An antibody that covers both nonpolar and charged residues must pack against the first while replacing the hydrogen bonds that water offers the second. This site, on a CASTOR ACT domain-containing protein from Actinomycetes, mixes the two across helices, strands and loops. The structures and effects described here come from computation, and none rests on a binding measurement.

Target: MPREYSVTITPQILRVLPGRHAIVAGRPSQGDEVAAFVDAPDDPTTVREARAGEETWRAISSHGSAHGLETAGMTASLLVPLAAADVGVFVTSTSRADLVHVAEAQLDLAVTALTEAGHVVER

Starting antibody Fv: VH: EVQLVQSGPELKKPGASVKVSCKASGYNSTIHRANWVRQAPGQGLEWMGWINAYIDQLTYADDFKGRFVFSLDTSVSTAYLQISSLKAEDTAVYYCERISEYDNWGQGTLVTVSS VL: DIQVTQSPSSLSASVGDRVTITCITSTDVNKMLNWYQQKPGKVPKLLISGAYILRPGVPSRFSGSGSGTDFTLTISSLQPEDVATYYCLQFMTTPSTFGQGTKVEIK

In silico complex, binder last:
């Protein structure tokens, strides 16, 4: 049989962060408790504390096993199992880790997928 | 929660084969990954290998290459360990472990190989 | 394959004592090291994952530390129910490797 892809999963220490976020179009407003801002030219996007009634997203951080910008395959090791489980993601990073947001409704599924792929997930 | 129930003890003669089953049951019982661990009488734990359907990976530790075969049947939530050409030194308890948010071990399956 | 050397092989201590068990790996495994407890006649139980993360339901007297090649399991105040054999496992590189075990007994 032809071989398509082989992705090696590098195990990481992941942590579900306590914040409950909304992911919204536009720049931060005064008074927002901002977790991230992506200043994309055509689509600035703000991650901030969620307000009542908004779809809630949870961040999963890879800071527990921290890596530098130069380490290949670290983000893919998170995204491959999440994609295989049909978990929607919003991906950001810090200089030493990834922050992967998943919808609150999919958090348990995401944690299961990451754990079964070989990661350690701390709630 | 999830429980892992292994097949019962086996008494075999050298040269025979055995197939140990490890069935997951309970909430969210689909099994995609199983570790296999051996413990010979009075001895420590040995990691035998794993099967991981999420990443299409099947790995055996060196001492378990050849006669030991892992498989999964996700339709019945069951992992299998097959050992062929049994030898007296295969006498041990064989554990399955599902690595998930909660650590789950099967109760162990004693395989005894004697003349 | 990564070699994992666990020490001591056995120890005997009094109730209330601080107990320290070490694992040394032949190569850097970052924090990808687990600690397991196996009480006599029981199945193994994961105590600590990722070198330092205490698993749910595990008493807080257990802690883990270390990174790279040197790892420590500590029982801050040994209790009678802690009589067991303790194993470390590296899972950075397959095949994963158990240490040889440390048998802990009460004097």
């Amino acid at each position: 049989m032809p071989r398509e892809y082989s992705v090696t999963i590098t195990p990481q220490i992941l942590r579900v962060l306590p914040g409950r976020h909304a992911i919204v179009a536009g720049r931060p407003s005064q008074g927002d408790e901002v977790a991230a801002f992506v200043d994309a030219p055509d689509d600035p996007t703000t991650v901030r504390e969620a307000r009542a009634g908004e779809e809630t997203w949870r961040a999963i951080s890879s800071h527990g096993s921290a890596h530098g910008l130069e380490t290949a395959g670290m983000t893919a090791s998170l995204l491959v199992p999440l994609a295989a489980a049909d978990v929607g993601v919003f991906v950001t990073s810090t200089s030493r880790a990834d922050l992967v947001h998943v919808a609150e409704a999919q958090l348990d599924l995401a944690v299961t997928a990451l754990t079964e792929a070989g990661h350690v997930v701390e709630r | 929660e999830v429980q892992l129930v292994q097949s019962g003890p086996e008494l075999k003669k050298p040269g025979a084969s055995v197939k140990v089953s490890c069935k997951a049951s309970g909430y969210n019982s689909t099994i995609h990954r199983a570790n296999w661990v051996r413990q010979a009488p009075g001895q420590g734990l040995e990691w035998m290998g794993w099967i991981n359907a999420y990443i299409d990976q099947l790995t055996y530790a060196d001492d378990f290459k050849g006669r030991f075969v892992f498989s999964l049947d996700t339709s019945v939530s069951t992992a299998y360990l097959q050992i062929s050409s049994l030898k007296a030194e295969d006498t041990a308890v064989y554990y399955c472990e599902r690595i998930s948010e909660y650590d789950n071990w099967g109760q162990g399956t004693l395989v005894t190989v004697s003349s | 394959d990564i070699q994992v050397t666990q020490s001591p092989s056995s120890l005997s201590a009094s109730v209330g004592d601080r107990v320290t068990i070490t694992c040394i790996t032949s190569t850097d495994v970052n924090k990808m090291l687990n600690w397991y407890q196996q009480k006599p006649g029981k199945v193994p139980k994961l105590l600590i994952s990722g070198a330092y993360i205490l698993r749910p339901g595990v008493p807080s007297r257990f802690s883990g530390s270390g990174s790279g090649t040197d790892f420590t399991l500590t029982i801050s105040s040994l209790q009678p129910e802690d009589v067991a054999t303790y194993y470390c496992l590296q899972f950075m590189t397959t095949p994963s490797t158990f240490g040889q075990g440390t048998k802990v007994e009460i004097k």

Numbering is sequential along each chain. Residues marked heavy or light belong to the antibody, and all others to the target. Each mutant is built on and compared with the reference, the best design so far, initially the starting Fv.

The first mutant combines light Asn30Asp (CDR-L1), Gly50Arg and Tyr52His (CDR-L2), and Phe91Tyr (CDR-L3), and is a far poorer predicted binder. In the reference, light Phe91 lies against Pro11 and Val120, while the other three only graze the target. The mutant has no reliable pose, and the substitutions' effects cannot be separated.

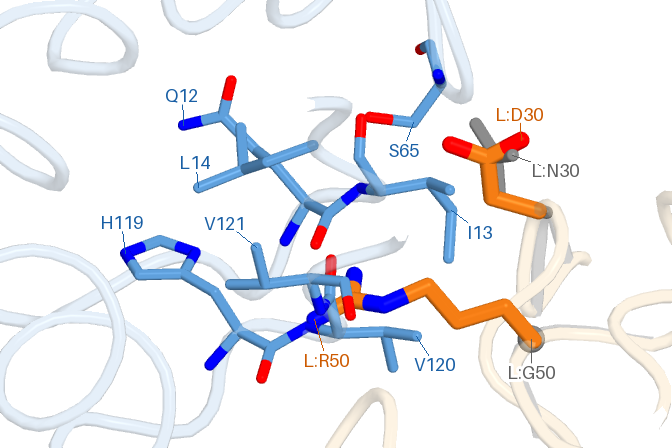
Light Gly50Arg and Asn30Asp overlaid on the reference pose near Ile13, Ser65 and Val120, with old side chains gray, new ones orange and target residues blue. Each close-up shows one of several predicted models, with close polar atoms joined by dashes; some don't hold up in repeat predictions, and the text doesn't count them.

Light Gly50Ser alone is expected to reduce affinity sharply. The glycine skims Ile13 and Val120, and with serine no credible complex emerges. Perhaps there is no room for a side chain, or the loop needs a backbone conformation that favors glycine.

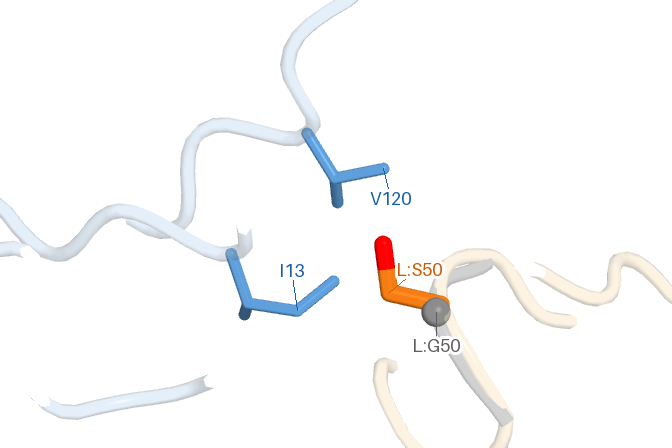
Light Gly50Ser overlaid on the reference pose beside Ile13 and Val120.

Pairing light Ser49Val, in the framework, with light Tyr52Met brings a large predicted loss. Light Ser49 rests on Val120, and light Tyr52 brushes Ile13, Gly64 and Glu122. The mutant's placement is too uncertain to show which substitution is responsible.

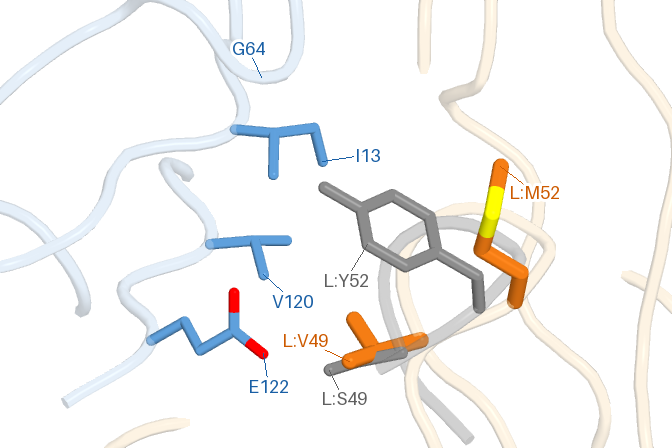
Light Ser49Val and Tyr52Met with Ile13, Gly64, Val120 and Glu122.

Light Asn30Arg with light Arg55Gln (CDR-L2) leaves predicted affinity about unchanged. The asparagine only grazes Ser65, whereas the arginine hydrogen-bonds to the Pro11 backbone. Light Lys31, however, loses its bond to the Gly64 backbone, possibly cancelling the benefit. Light position 55 makes no lasting contact either way.

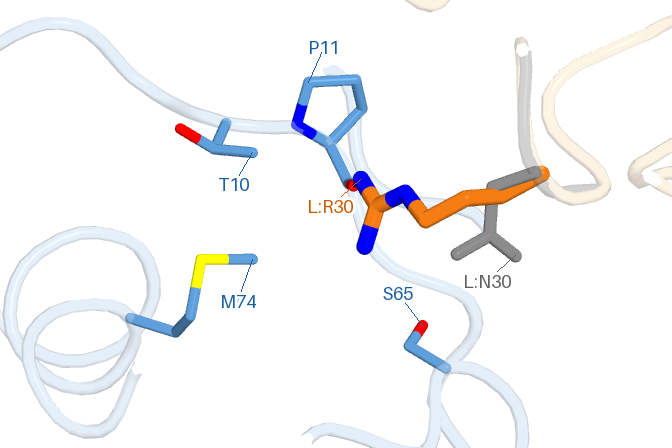
Light Asn30Arg near Pro11 and Ser65.

With heavy Arg33Thr (CDR-H1) and Ile55Met (CDR-H2), the mutant outperforms in silico and becomes the reference. The arginine bonded to the backbone of Thr115 and Glu116; threonine engages both the backbone and the carboxylate of Glu116. The isoleucine packed only on Ile9, while the longer, flexible methionine also reaches Val7, Val80 and Pro81. Heavy Tyr54 gains packing on Pro81 and Ala84 and a bond to Glu116, though heavy Asn52 and light Lys31 lose bonds to the target backbone. Either substitution, or both, may supply the gain.

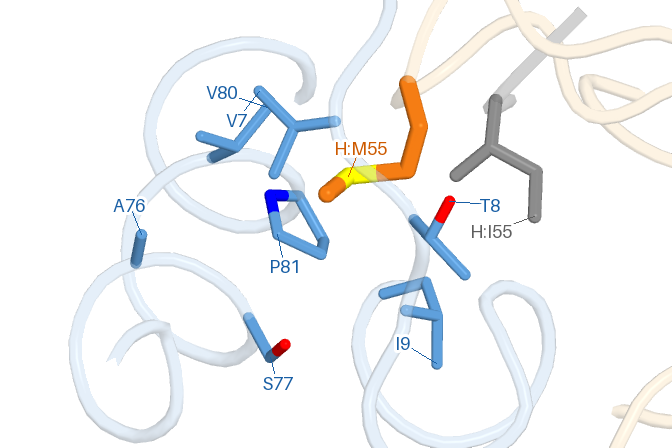
Heavy Ile55Met with Val7, Ile9, Val80 and Pro81.

Heavy Thr33Arg with Met55Thr gives a poorer predicted binder. The restored arginine packs on Glu116 without the threonine's hydrogen bonds, and heavy Ile99 loses its backbone bond to that residue. Heavy Thr55 retains only Ile9, so polar and nonpolar contacts recede together.

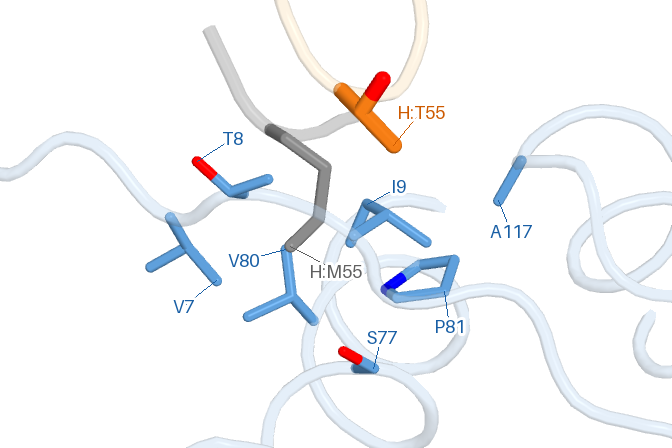
Heavy Met55Thr with Val7, Ile9, Val80 and Pro81.

Heavy Asp56Tyr (CDR-H2) and light Ile53Leu (CDR-L2) together are neutral in silico, and the reference stays. Heavy position 56 trades glancing contacts around Ser6 for one with Val7, while leucine packs on Glu122 as its isomer did.

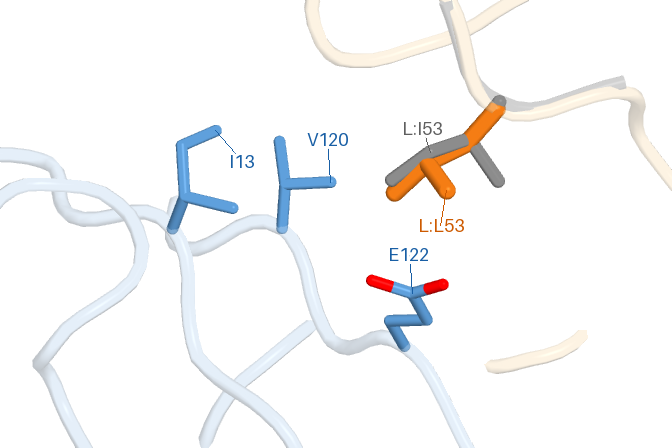
Light Ile53Leu with Ile13, Val120 and Glu122.

Combining heavy Ile31Leu (CDR-H1), Asn52Ser (CDR-H2) and Met55Thr with light Met92Phe (CDR-L3) is expected to reduce affinity. Heavy positions 31 and 52 give up faint contacts, the former with Glu116 and the latter with Ile9 and Ala117. Light position 92 still only brushes Pro11. Heavy Thr55 keeps Val7 and Ile9 but misses Val80 and Pro81, again suggesting that reach matters here.

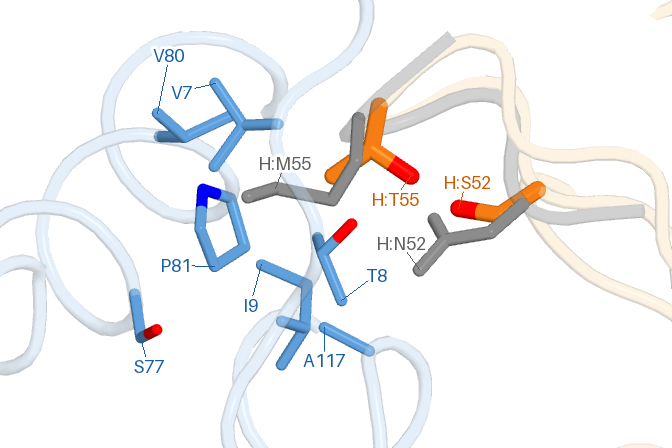
Heavy Met55Thr and Asn52Ser with Val7, Ile9, Val80, Pro81 and Ala117.

Light Ser49Arg makes little difference to predicted affinity and is not retained. Packing on Val120 gives way to hydrogen bonds with the backbone of Gly118 and His119, and light Lys31 settles against Ile13. The exchange appears even, and this position evidently can hold a long side chain.

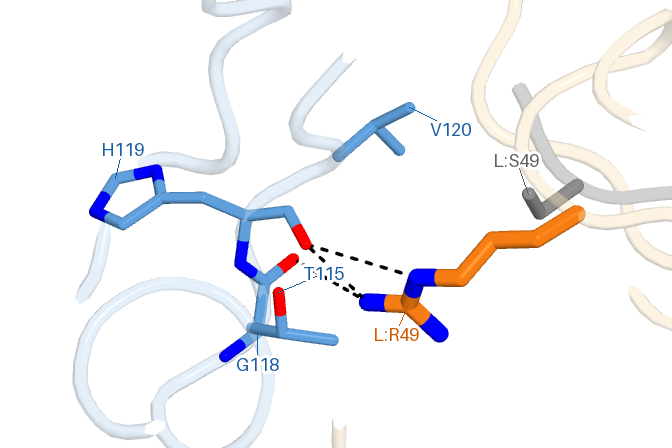
Light Ser49Arg with Gly118, His119 and Val120.

Heavy Ser100Ala, in CDR-H3, yields a predicted gain and is carried forward. Both residues make only marginal contact with Thr112, Thr115 and Glu116, so the contacts offer no explanation. Removing a poorly satisfied hydroxyl might lower the cost of shedding water.

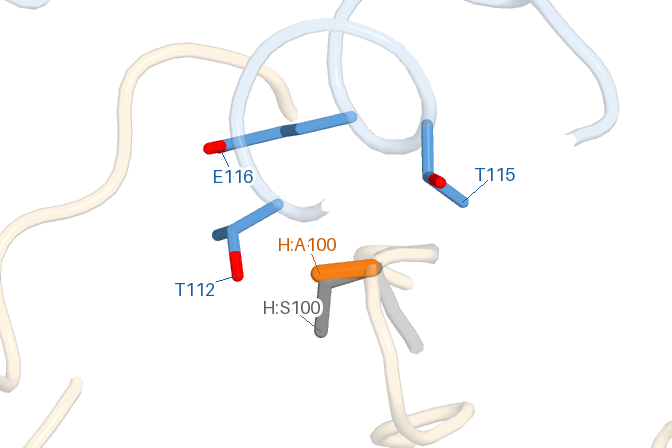
Heavy Ser100Ala beside Thr112, Thr115 and Glu116.

A mutant bearing heavy Tyr54Lys, Asp56Trp and Gln57Thr (CDR-H2) and Glu101Met (CDR-H3) underperforms badly in silico. Heavy Tyr54 packed across Pro81, Ala84, Ala113, Glu116 and Ala117 and bonded to Glu116; lysine merely skims Ala84 and Ala85. Heavy position 101 exchanges a salt bridge with Arg123 for packing on Val111, and heavy positions 56 and 57 lose slight contacts. Heavy His32 and Thr33 also lose bonds to Glu116, although heavy Asn52 gains one. Losing the ring and the ion pair may both contribute.

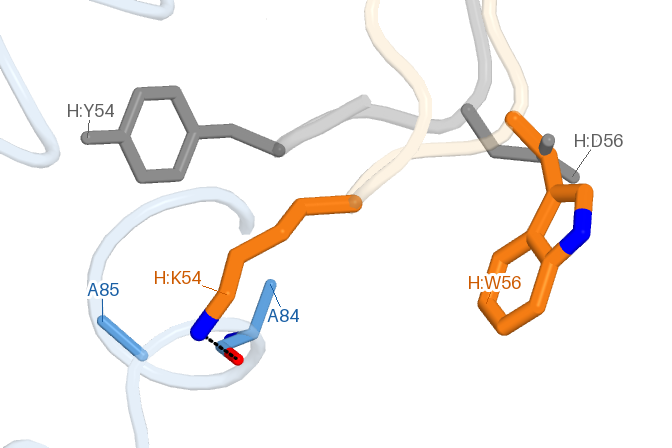
Heavy Tyr54Lys and Asp56Trp near Ala84 and Ala85, with the reference overlaid on the mutant's pose.

For heavy Thr33Leu and Asp56Tyr with light Tyr52Leu and Ile53Phe, the predicted loss is large. No dependable pose remains to inspect, but leucine cannot reproduce the hydroxyl bonds from heavy Thr33 to Glu116 or from light Tyr52 to Glu122. Light Phe53 may also be too bulky beside Glu122. Heavy Asp56Tyr, tolerated earlier, is a less likely cause.

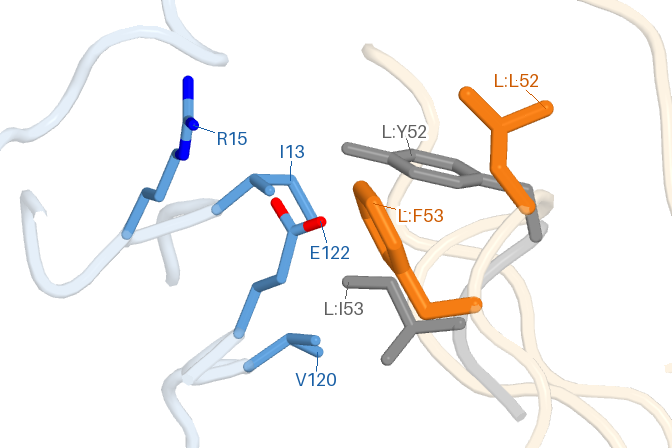
Light Ile53Phe and Tyr52Leu with Ile13, Arg15, Val120 and Glu122.

Heavy Asn52Tyr, Gln57Ile and Arg98Tyr (CDR-H3), together with light Asn30Arg, are expected to enhance affinity, and this mutant becomes the reference. Heavy Tyr52 replaces a bond to the Ala117 backbone with packing on Glu116 and Ala117. Heavy Tyr98 turns a salt bridge to Glu116 into a hydrogen bond while still packing there. Heavy His32 gains a bond and packing on Glu116, as heavy Thr33 gives up some of its bonding and heavy Tyr54 leaves Pro81. Heavy position 57 stays peripheral, and light Arg30 bonds to the Ser65 backbone where asparagine had no steady partner. Aromatic enclosure of Glu116 plausibly helps, but no substitution is isolated.

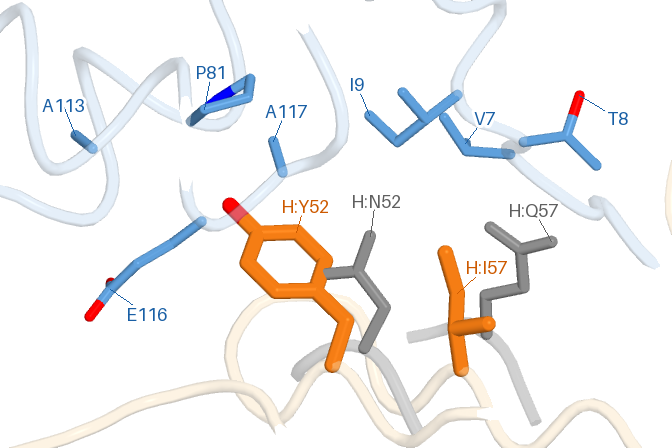
Heavy Asn52Tyr and Gln57Ile with Val7, Ile9, Glu116 and Ala117.

Light Phe91Ile produces a comparable predicted binder, so phenylalanine stays. The smaller side chain loosens its contact with Pro11 and Val120, while light Lys31 gains packing on Ile13, perhaps in compensation.

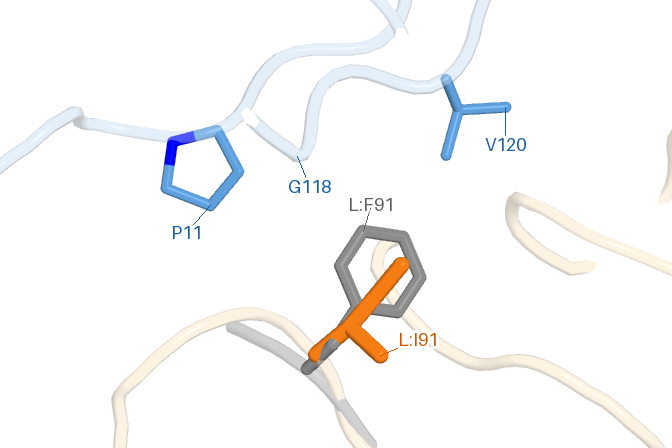
Light Phe91Ile with Pro11, Gly118 and Val120.

The best design carries heavy Arg33Thr, Asn52Tyr, Ile55Met, Gln57Ile, Arg98Tyr and Ser100Ala, with light Asn30Arg. It is a far better predicted binder than the starting Fv, and its interface is modelled with confidence.

Final Fv: VH: EVQLVQSGPELKKPGASVKVSCKASGYNSTIHTANWVRQAPGQGLEWMGWIYAYMDILTYADDFKGRFVFSLDTSVSTAYLQISSLKAEDTAVYYCEYIAEYDNWGQGTLVTVSS VL: DIQVTQSPSSLSASVGDRVTITCITSTDVRKMLNWYQQKPGKVPKLLISGAYILRPGVPSRFSGSGSGTDFTLTISSLQPEDVATYYCLQFMTTPSTFGQGTKVEIK

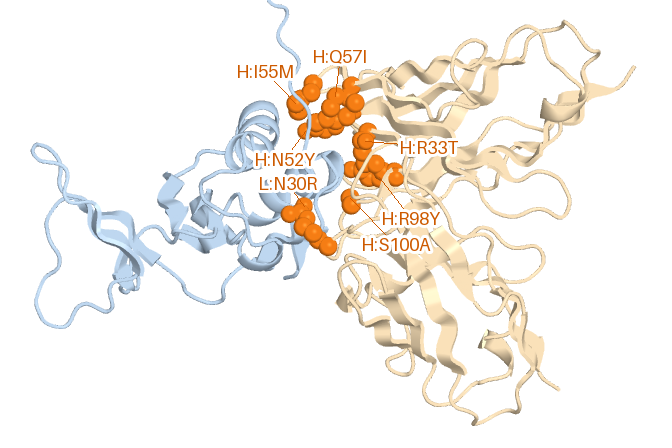
The final complex, with the target pale blue, the antibody pale orange and the substituted side chains as orange spheres.

The predictions favor an interface centered on the helical residues Glu116 and Ala117. Heavy His32, Thr33 and Tyr98 supply hydrogen bonds to the glutamate, with no salt bridge apparently required, while heavy Trp50 and Tyr52 provide aromatic cover and heavy Tyr54 rests on Ala84. The patch around Val7, Ile9 and Val80 suits a long nonpolar side chain such as heavy Met55, and alanine is preferred to serine at heavy position 100. On the light chain, Met32 and Phe91 cover Pro11, with isoleucine tolerated at 91; Arg30 reaches the Ser65 backbone; and Glu122 takes a hydrogen bond from Tyr52 and packing from an aliphatic residue at 53.

The clearest predicted liability is replacing light Gly50, even with serine. Shortening heavy Met55, or replacing heavy Thr33, Tyr54, Glu101 or light Tyr52, is also disfavored, though that evidence comes only from combined substitutions.